# Reading an antibody interface on a DUF4258 protein, mutation by mutation

The surface this antibody covers is a mix of helix, strand and loop, where tyrosines and a small hydrophobic patch lie among many charged side chains. It belongs to a DUF4258 domain-containing protein from *Candidatus* Hakubella thermalkaliphila. Nothing here was measured: the structures and every effect on binding are computed.

Target: MEEKVEFTKYVQLQMQEREINHEAVLDTLKSPGQILSGKKERKIAQKKLDRGGQKGLLRVIFEEGACAKVVITVYWTSKIEKYWR

Starting antibody Fv: VH: EVQLQESGPSLVKPSQTLSLTCSVTGDDITDDDWSWIRKFPGNKLEYMGYIDIFGKINYHPSLKSRISITRDTSKNQHYLQLSSVTTEDTATYYCANIFKDYWGEGTLVTVSA VL: DIVLTQSPATLSVTPGDSVSLSCRASQSVDFDLHWYQQKSHESPRLLIKYASLRSSGIPSRFSGSGSGTDFTLSINSVETEDFGMYFCQQLYNFPFTFGGGTKLEIK

Modelled complex:
């Protein structure tokens, strides 16, 4: 059984505003470069992702529910060295 | 552990500007969205606005002409200013991250002549 | 703005009773609804996030249900520490409004 991924309305609007592809988020959750522990039991799936010829990192902050992952925050950043472990 | 602490004057005169500081420890403020929320006498909560990870701001429409939310990333602080206050602005003011459930302790600001 | 109407305004119960608190939205908020508890002189405490997910450290007697416009917070066997104010908040459309609250008090 595949695990469901839920996107809140806030995250959907932020993905649109930040020009983040829905499929890139799903790919990062399915095949992350790294999974890190966040605070209050949140997790961070992150993957290196080039955008417009610029190297960067897609960061997906999520929580695990019983039947689904709920995406809390998504952003792309060029600051790979700040976050990559 | 993430901690938020509000600071600023507890008494403000009508027509003046209410100014509050939220000091954040345990997190980099450029990694999160930060909100201001107030609770009026009578237990009504109002979401005032937020500043996002890129410094973009959203204000409650009813406050838009009087509110300013800013940040100083070098001090890891964000700020609330509310101009032209009246006694109806008397409330407990919270800084918060509502998506990750971080709340300051709140600070009571009384607007009185 | 999306208006959240909480009912009842006050709920008087004896410890051990089971109760349900209602939050109704003026338009659909999907599942983007949080429930908070707030006691005197404290910051809001997140109980339920996204309609049904219990926040970390919240006792299992708290549960949430609903979607769209109709939401319920259930407390199975109220304990003395549960008395206080309860608020819903929608996170669907800015501004992220709160309901007017339900006061849970001892009968």
């Amino acid at each position: 059984m595949e695990e469901k991924v839920e996107f809140t309305k806030y995250v959907q609007l932020q993905m649109q505003e930040r020009e983040i592809n829905h499929e890139a988020v799903l790919d990062t959750l399915k095949s992350p470069g790294q999974i890190l522990s966040g605070k209050k039991e949140r997790k961070i799936a992150q993957k290196k992702l080039d955008r417009g010829g610029q190297k960067g990192l897609l960061r997906v902050i999520f929580e695990e529910g019983a039947c689904a992952k709920v995406v809390i925050t998504v952003y792309w950043t060029s600051k790979i060295e700040k976050y990559w472990r | 552990e993430v901690q938020l602490q509000e600071s600023g004057p507890s008494l403000v005169k009508p027509s003046q500007t209410l100014s509050l500081t939220c000091s954040v420890t345990g997190d980099d403020i450029t990694d999160d969205d930060w909100s201001w929320i107030r609770k009026f006498p009578g237990n009504k909560l109002e979401y005032m606005g937020y500043i996002d990870i890129f410094g973009k701001i959203n204000y409650h429409p009813s406050l838009k002409s009087r509110i300013s939310i800013t940040r100083d990333t070098s001090k890891n602080q964000h700020y609330l200013q509310l101009s032209s206050v009246t006694t109806e602005d008397t409330a407990t003011y919270y800084c918060a991250n509502i998506f990750k459930d971080y709340w300051g302790e709140g600070t009571l600001v009384t607007v009185s002549a | 703005d999306i208006v959240l109407t909480q009912s009842p305004a006050t709920l008087s119960v004896t410890p051990g009773d089971s109760v349900s608190l209602s939050c109704r939205a003026s338009q659909s908020v999907d599942f983007d609804l949080h429930w908070y508890q707030q006691k005197s002189h404290e910051s809001p405490r997140l109980l339920i996030k996204y309609a049904s997910l219990r926040s970390s450290g919240i006792p299992s007697r708290f549960s949430g249900s609903g979607s769209g416009t109709d939401f319920t917070l259930s407390i199975n066997s109220v304990e003395t520490e549960d008395f206080g104010m309860y608020f819903c908040q929608q996170l669907y459309n800015f501004p992220f409004t709160f309901g007017g609250g339900t006061k849970l008090e001892i009968k």

Numbering runs sequentially along each chain. Antibody residues are marked heavy or light, and unmarked residues belong to the target. Each design is compared with the baseline, the best design up to that point.

## Design 1

Heavy D28S + light Y50D + light Y92H is predicted to be strongly deleterious. In the starting design, heavy D28 in CDR-H1 forms a salt bridge with K82, light Y50 in CDR-L2 lies across T8, V70 and I72, and light Y92 in CDR-L3 rests against K9.

The variant cannot be placed reliably on the target, so its contacts are unknown. A charge facing valine and isoleucine is plausibly costly, but the mutations cannot be judged separately. The starting design remains the baseline.

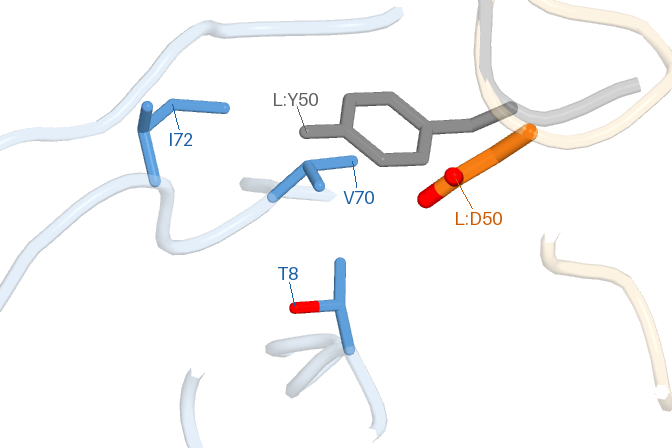
Light Y50D, overlaid on the earlier design's pose near T8, V70 and I72, with the old side chain gray, the new one orange and target residues blue. In every panel, a dashed line is a polar contact in that particular model; the description keeps to bonds found in a majority of the models.

## Design 2

With heavy I53M, predicted binding is stronger. The isoleucine in CDR-H2 touches R18 and Y75, whereas methionine touches only Y75. Its flexible, unbranched side chain may fit the aromatic ring more comfortably, though the contacts alone do not explain the gain. This becomes the baseline.

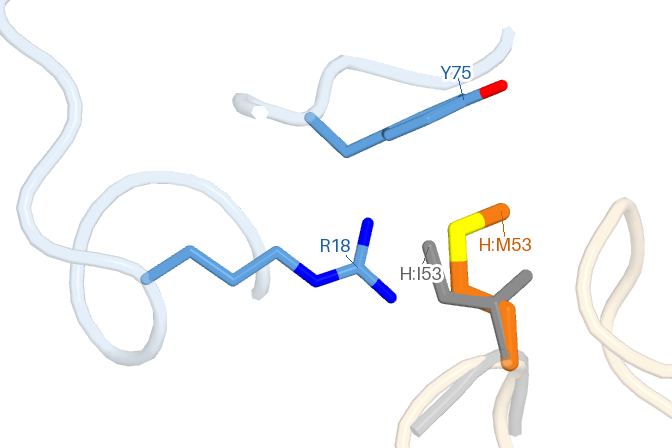
Heavy I53M beside R18 and Y75.

## Design 3

Computed binding goes down sharply with heavy D31E + heavy Y50P + heavy Y102W. At heavy 31 in CDR-H1, glutamate keeps the salt bridge to K82 but loses the hydrogen bond and packing with Y83. Heavy Y50 in CDR-H2 leans on Y10, a contact proline gives up. Heavy Y102 in CDR-H3 lies along K39 and K40, while tryptophan only grazes K39.

Heavy I98 also leaves Y10, and heavy V2 and D27 leave K39. The losses are too widespread to assign to one mutation, and none is kept.

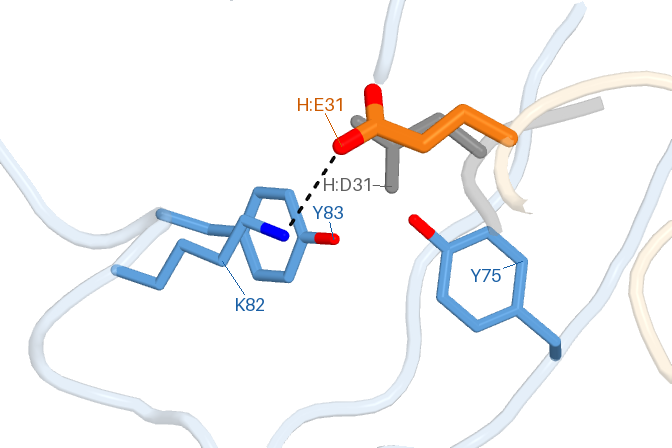
Heavy D31E with Y75, K82 and Y83.

## Design 4

Heavy I98F is predicted to be neutral. Both side chains meet Y10 from CDR-H3, so the ring brings no new partner. Elsewhere, heavy D33 loses its links to Q14 and R18, and heavy D31 its packing with Y83, which may offset any benefit of extra bulk. The baseline keeps isoleucine.

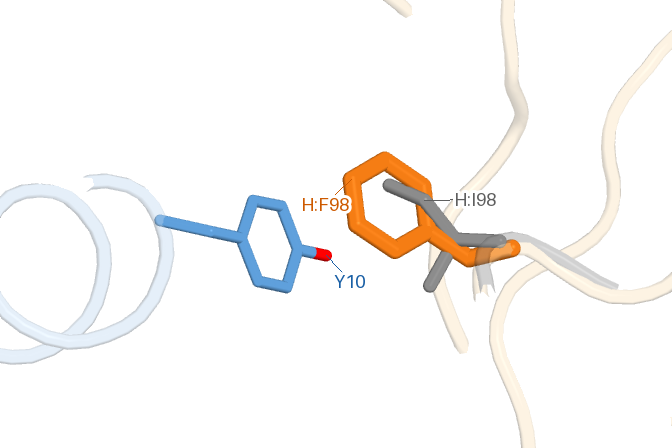
Heavy I98F next to Y10.

## Design 5

On its own, heavy D31E leaves computed binding about the same. Glutamate reproduces the salt bridge to K82 and the hydrogen bond and packing with Y83, although heavy D33 lets go of Q14. The longer acid is tolerated but not adopted. This suggests that design 3 suffered from its other mutations, or from the combination.

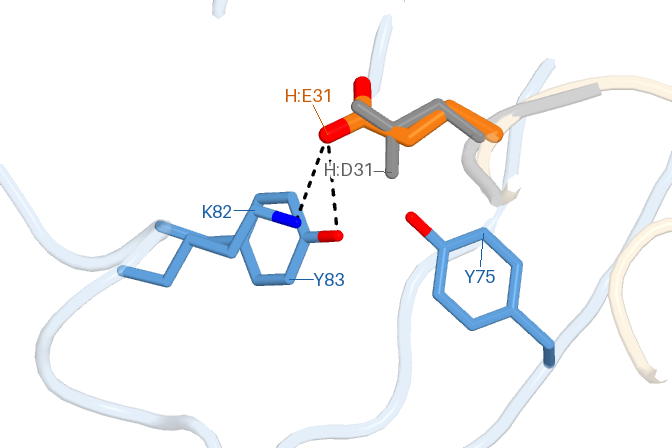
Heavy D31E among Y75, K82 and Y83.

## Design 6

Predicted binding is weaker for heavy F54Y + light F31E + light S56N. Heavy F54 in CDR-H2 sits against R18 and Y75, while tyrosine keeps R18 and trades Y75 for a hydrogen bond to the W76 backbone. Light F31 in CDR-L1 covers E6 and T8, but glutamate finds no lasting contact, perhaps repelled by E6. In CDR-L2, asparagine at light 56 meets E41 more fully than serine does.

CDR-H3 gains backbone hydrogen bonds to K40 and R42, while heavy D27 loses its salt bridge to K39. The gains apparently fail to cover the losses, and the baseline stands.

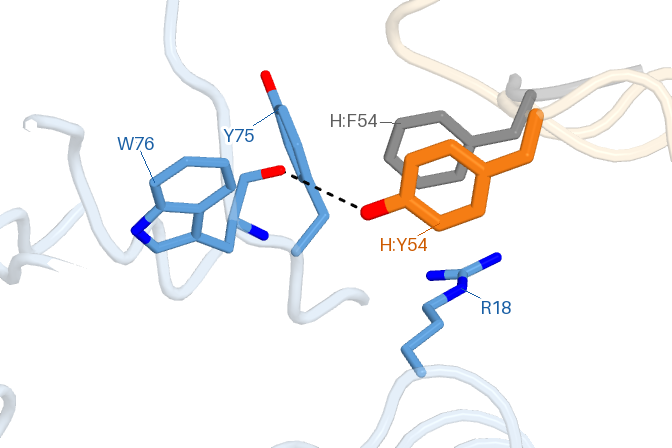
Heavy F54Y near R18, Y75 and W76.

## Design 7

Heavy D33S + light F31I + light D32E is predicted to be deleterious. Heavy D33 in CDR-H1 hydrogen-bonds to Y10 and Q14 and pairs with R18, and the short, uncharged serine holds none of them. Isoleucine at light 31 loses E6 and T8. Next door, light D32 only brushes T8, whereas glutamate settles against it and hydrogen-bonds to the K9 backbone.

Heavy Y50 also slips off Y10. The lost polar network and the lost ring are both plausible causes, and all three mutations are dropped.

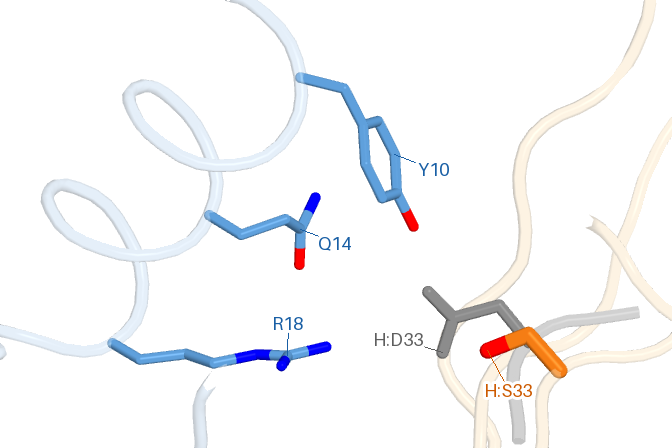
Heavy D33S with Y10, Q14 and R18.

## Design 8

Light F96W makes computed binding go up. Either ring contacts Y10 from CDR-L3, but tryptophan offers a broader face, which probably suits the tyrosine better.

The surroundings shift too. Light D32 gains a hydrogen bond to the K9 backbone, light S56 reaches K40 and heavy F99 reaches R42, while light N93 loses K9 and light L53 loses G65. Tryptophan joins heavy M53 in the baseline.

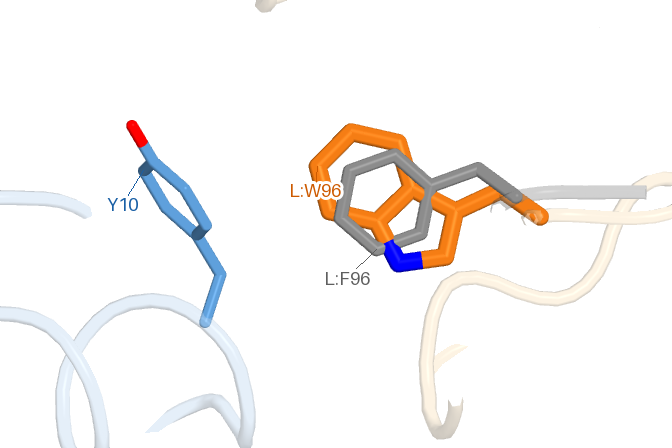
Light F96W against Y10.

## Design 9

Heavy D28E + heavy K56S + heavy I98V is predicted to be beneficial. Glutamate preserves the salt bridge from heavy 28 to K82. In CDR-H2, serine at heavy 56 replaces a salt bridge to E17 with a hydrogen bond. The smaller valine at heavy 98 still touches Y10.

Heavy F99 moves from R42 to Y10, and light D32 closes in on K9. Valine may leave room for that ring, but no mutation here can be credited individually. All three are carried forward.

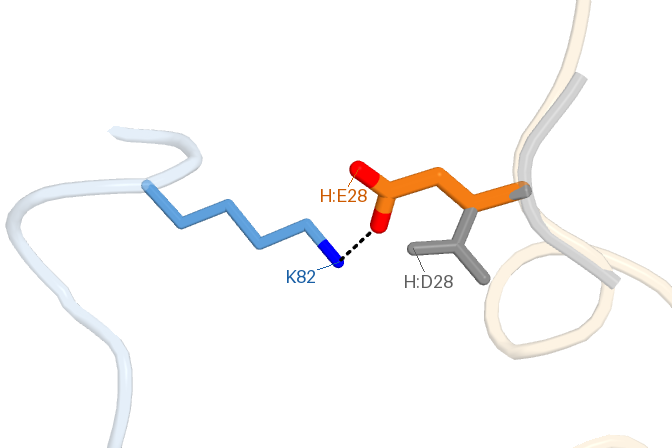
Heavy D28E and K82.

## Design 10

Predicted binding is essentially unchanged by light D32E. Aspartate already lies against K9 and hydrogen-bonds to its backbone. Glutamate does the same and extends to T8, while light Y50 picks up V70 and heavy D31 loses packing with Y83. Either acid seems to serve, making this mutation an unlikely culprit in design 7. Aspartate stays.

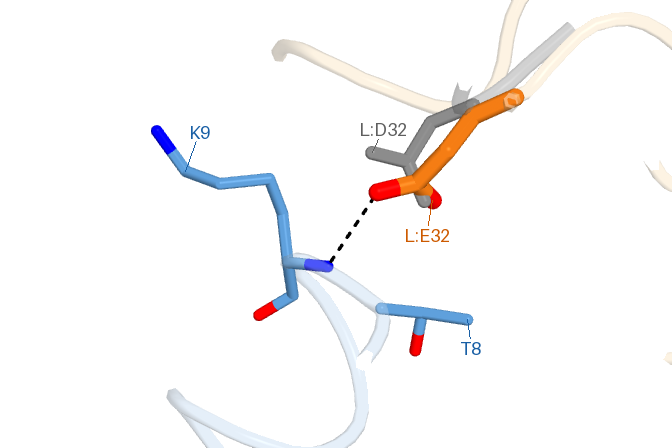
Light D32E beside T8 and K9.

## Design 11

Light S56A is predicted to be neutral. Serine contacts K40 and makes a backbone hydrogen bond with E41, while alanine retains only K40. Heavy D31 again loses packing with Y83. The bond to E41 appears to be worth little, possibly because water can substitute for it. The baseline is unchanged.

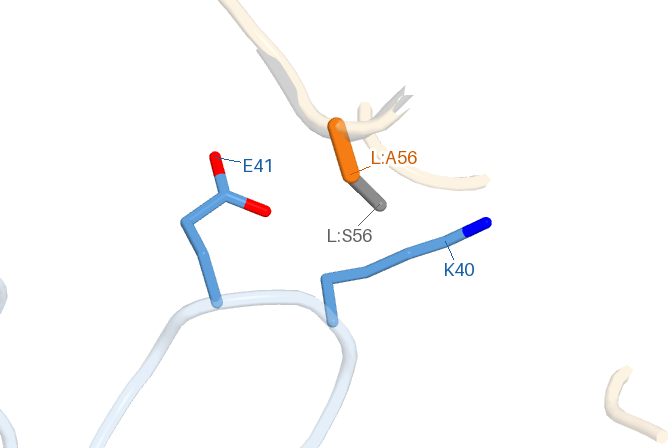
Light S56A near K40 and E41.

## Design 12

With heavy D52G, predicted binding is much weaker. This CDR-H2 aspartate forms a salt bridge with R18, despite sitting close to the like-charged E17. Glycine removes that repulsion but has no side chain to engage the target.

Heavy D33 loses its own salt bridge to R18, and heavy V98 leaves Y10. New backbone hydrogen bonds from CDR-H3 do not compensate. The aspartate probably organizes this region, and glycine may also loosen the loop, so the baseline holds.

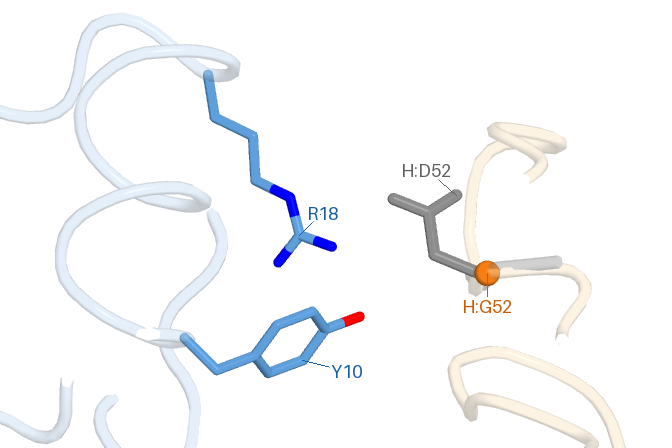
Heavy D52G with Y10 and R18.

## Design 13

Computed binding holds steady with heavy F99H. Phenylalanine in CDR-H3 nestles among Y10, I72 and T73. Histidine keeps the contacts with Y10 and I72 and hydrogen-bonds to T73. That bond may repay the cost of burying a more polar ring, but without a net gain phenylalanine stays.

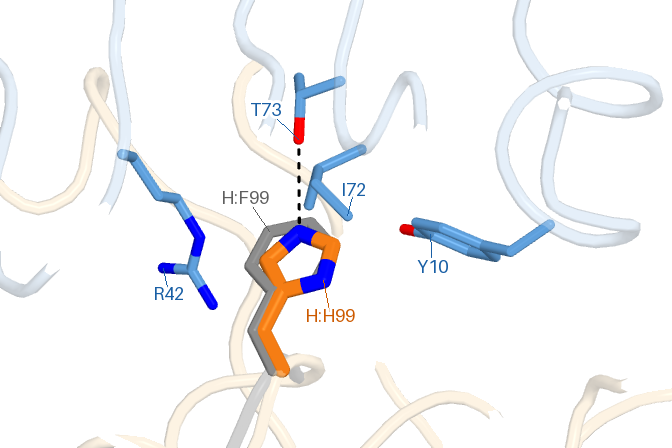
Heavy F99H among Y10, R42, I72 and T73.

## Design 14

Heavy S56R is predicted to be neutral. Serine's hydrogen bond to E17 disappears, and arginine lands near the positively charged R18 instead of pairing with the glutamate. Meanwhile, heavy M53 gains contact with R18. The position seems forgiving, and a nearby acid evidently does not guarantee a salt bridge. Serine is retained.

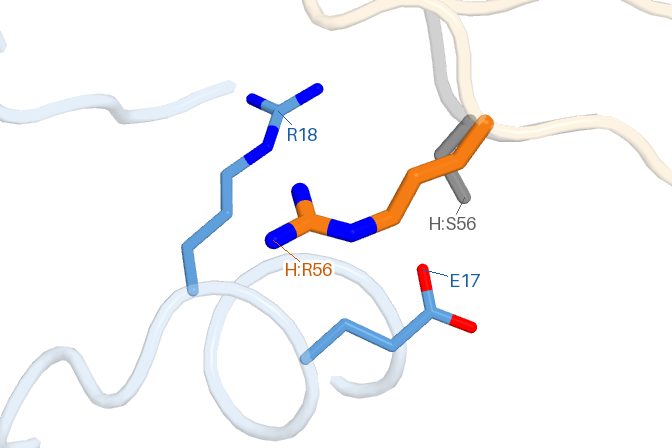
Heavy S56R near E17 and R18.

## Design 15

Computed binding goes down with heavy D33N. Asparagine is about the size of aspartate and keeps the hydrogen bond to Y10, but it cannot form the salt bridge with R18. Packing also lapses between heavy D31 and Y83, and between light D32 and K9. So close a substitution points to the charge as what matters, consistent with the serine in design 7. The baseline keeps its aspartate.

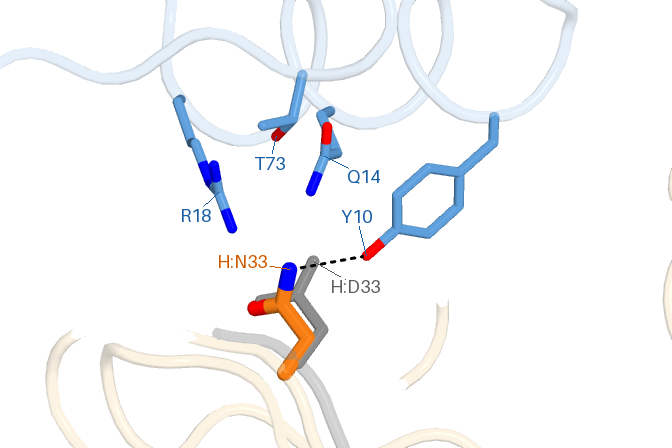
Heavy D33N with Y10, Q14, R18 and T73.

## Design 16

Heavy D31G has little effect on predicted binding. Glycine gives up the salt bridge to K82 and all contact with Y83, leaving only a glancing touch on K39. The contacts would suggest a penalty, but heavy E28 also pairs with K82 in the baseline and may make this acid redundant. The mutation is not kept.

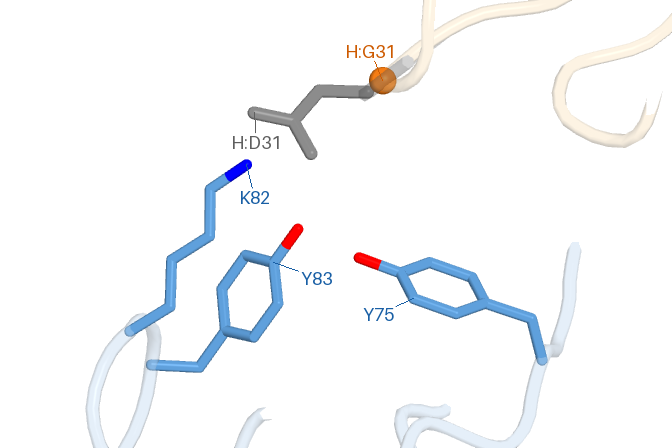
Heavy D31G near Y75, K82 and Y83.

## Design 17

Light Y92D is predicted to be neutral. Like tyrosine, aspartate lies against K9, and it adds a salt bridge. However, light D32 loses its hold on K9, so the two acids may be competing for one lysine. Heavy F99 also trades T73 for R42, with smaller gains elsewhere. Tyrosine stays.

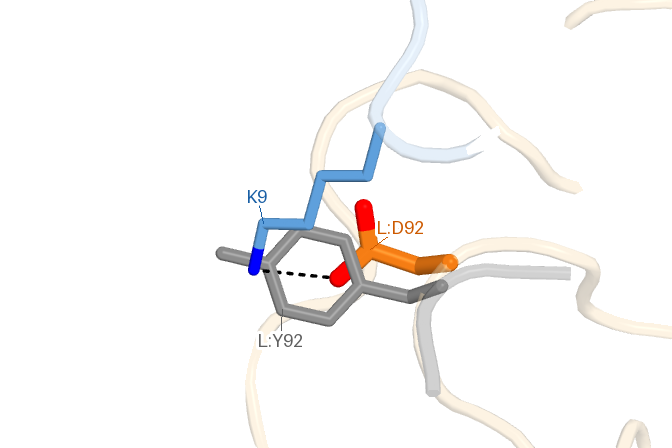
Light Y92D beside K9.

## The final design

Design 9 is the best overall, carrying heavy D28E + heavy I53M + heavy K56S + heavy I98V + light F96W. Its predicted binding is much stronger than the starting design's, and its interface is modelled with confidence.

Final antibody Fv: VH: EVQLQESGPSLVKPSQTLSLTCSVTGDEITDDDWSWIRKFPGNKLEYMGYIDMFGSINYHPSLKSRISITRDTSKNQHYLQLSSVTTEDTATYYCANVFKDYWGEGTLVTVSA VL: DIVLTQSPATLSVTPGDSVSLSCRASQSVDFDLHWYQQKSHESPRLLIKYASLRSSGIPSRFSGSGSGTDFTLSINSVETEDFGMYFCQQLYNFPWTFGGGTKLEIK

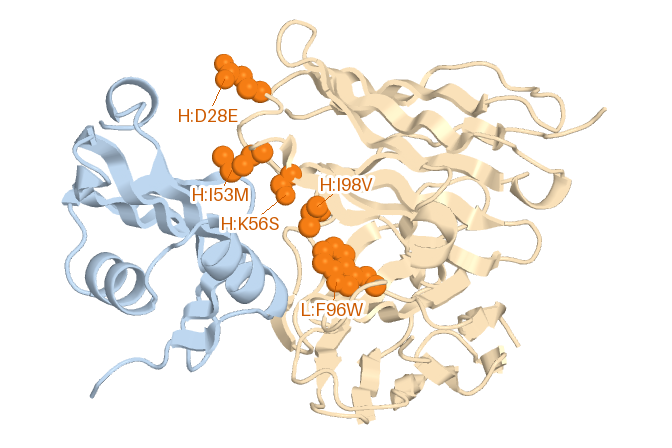
The final complex, with the target pale blue, the antibody pale orange and the side chains that differ from the start as orange spheres.

## What this target wants

The predictions favor acids at heavy 33 and 52, both facing R18, and a hydrophobic cluster around Y10 built from heavy Y50, V98 and F99 and light W96. Tryptophan is preferred to phenylalanine at light 96, while extra bulk at heavy 98 brings nothing and heavy 99 also accepts histidine. Against Y75, methionine is favored over isoleucine at heavy 53.

Light F31 over E6 and T8, light Y50 over T8 and I72, heavy F54 against R18 and Y75, and heavy Y102 along K39 and K40 look worth keeping. That evidence is weaker, because these rings were only replaced alongside other mutations.

Heavy 31 and 56 and light 32, 56 and 92 tolerate the single substitutions tried. The predictions argue against removing either acid at R18, stripping aromatic contacts from Y10, or assuming that an extra salt bridge will help.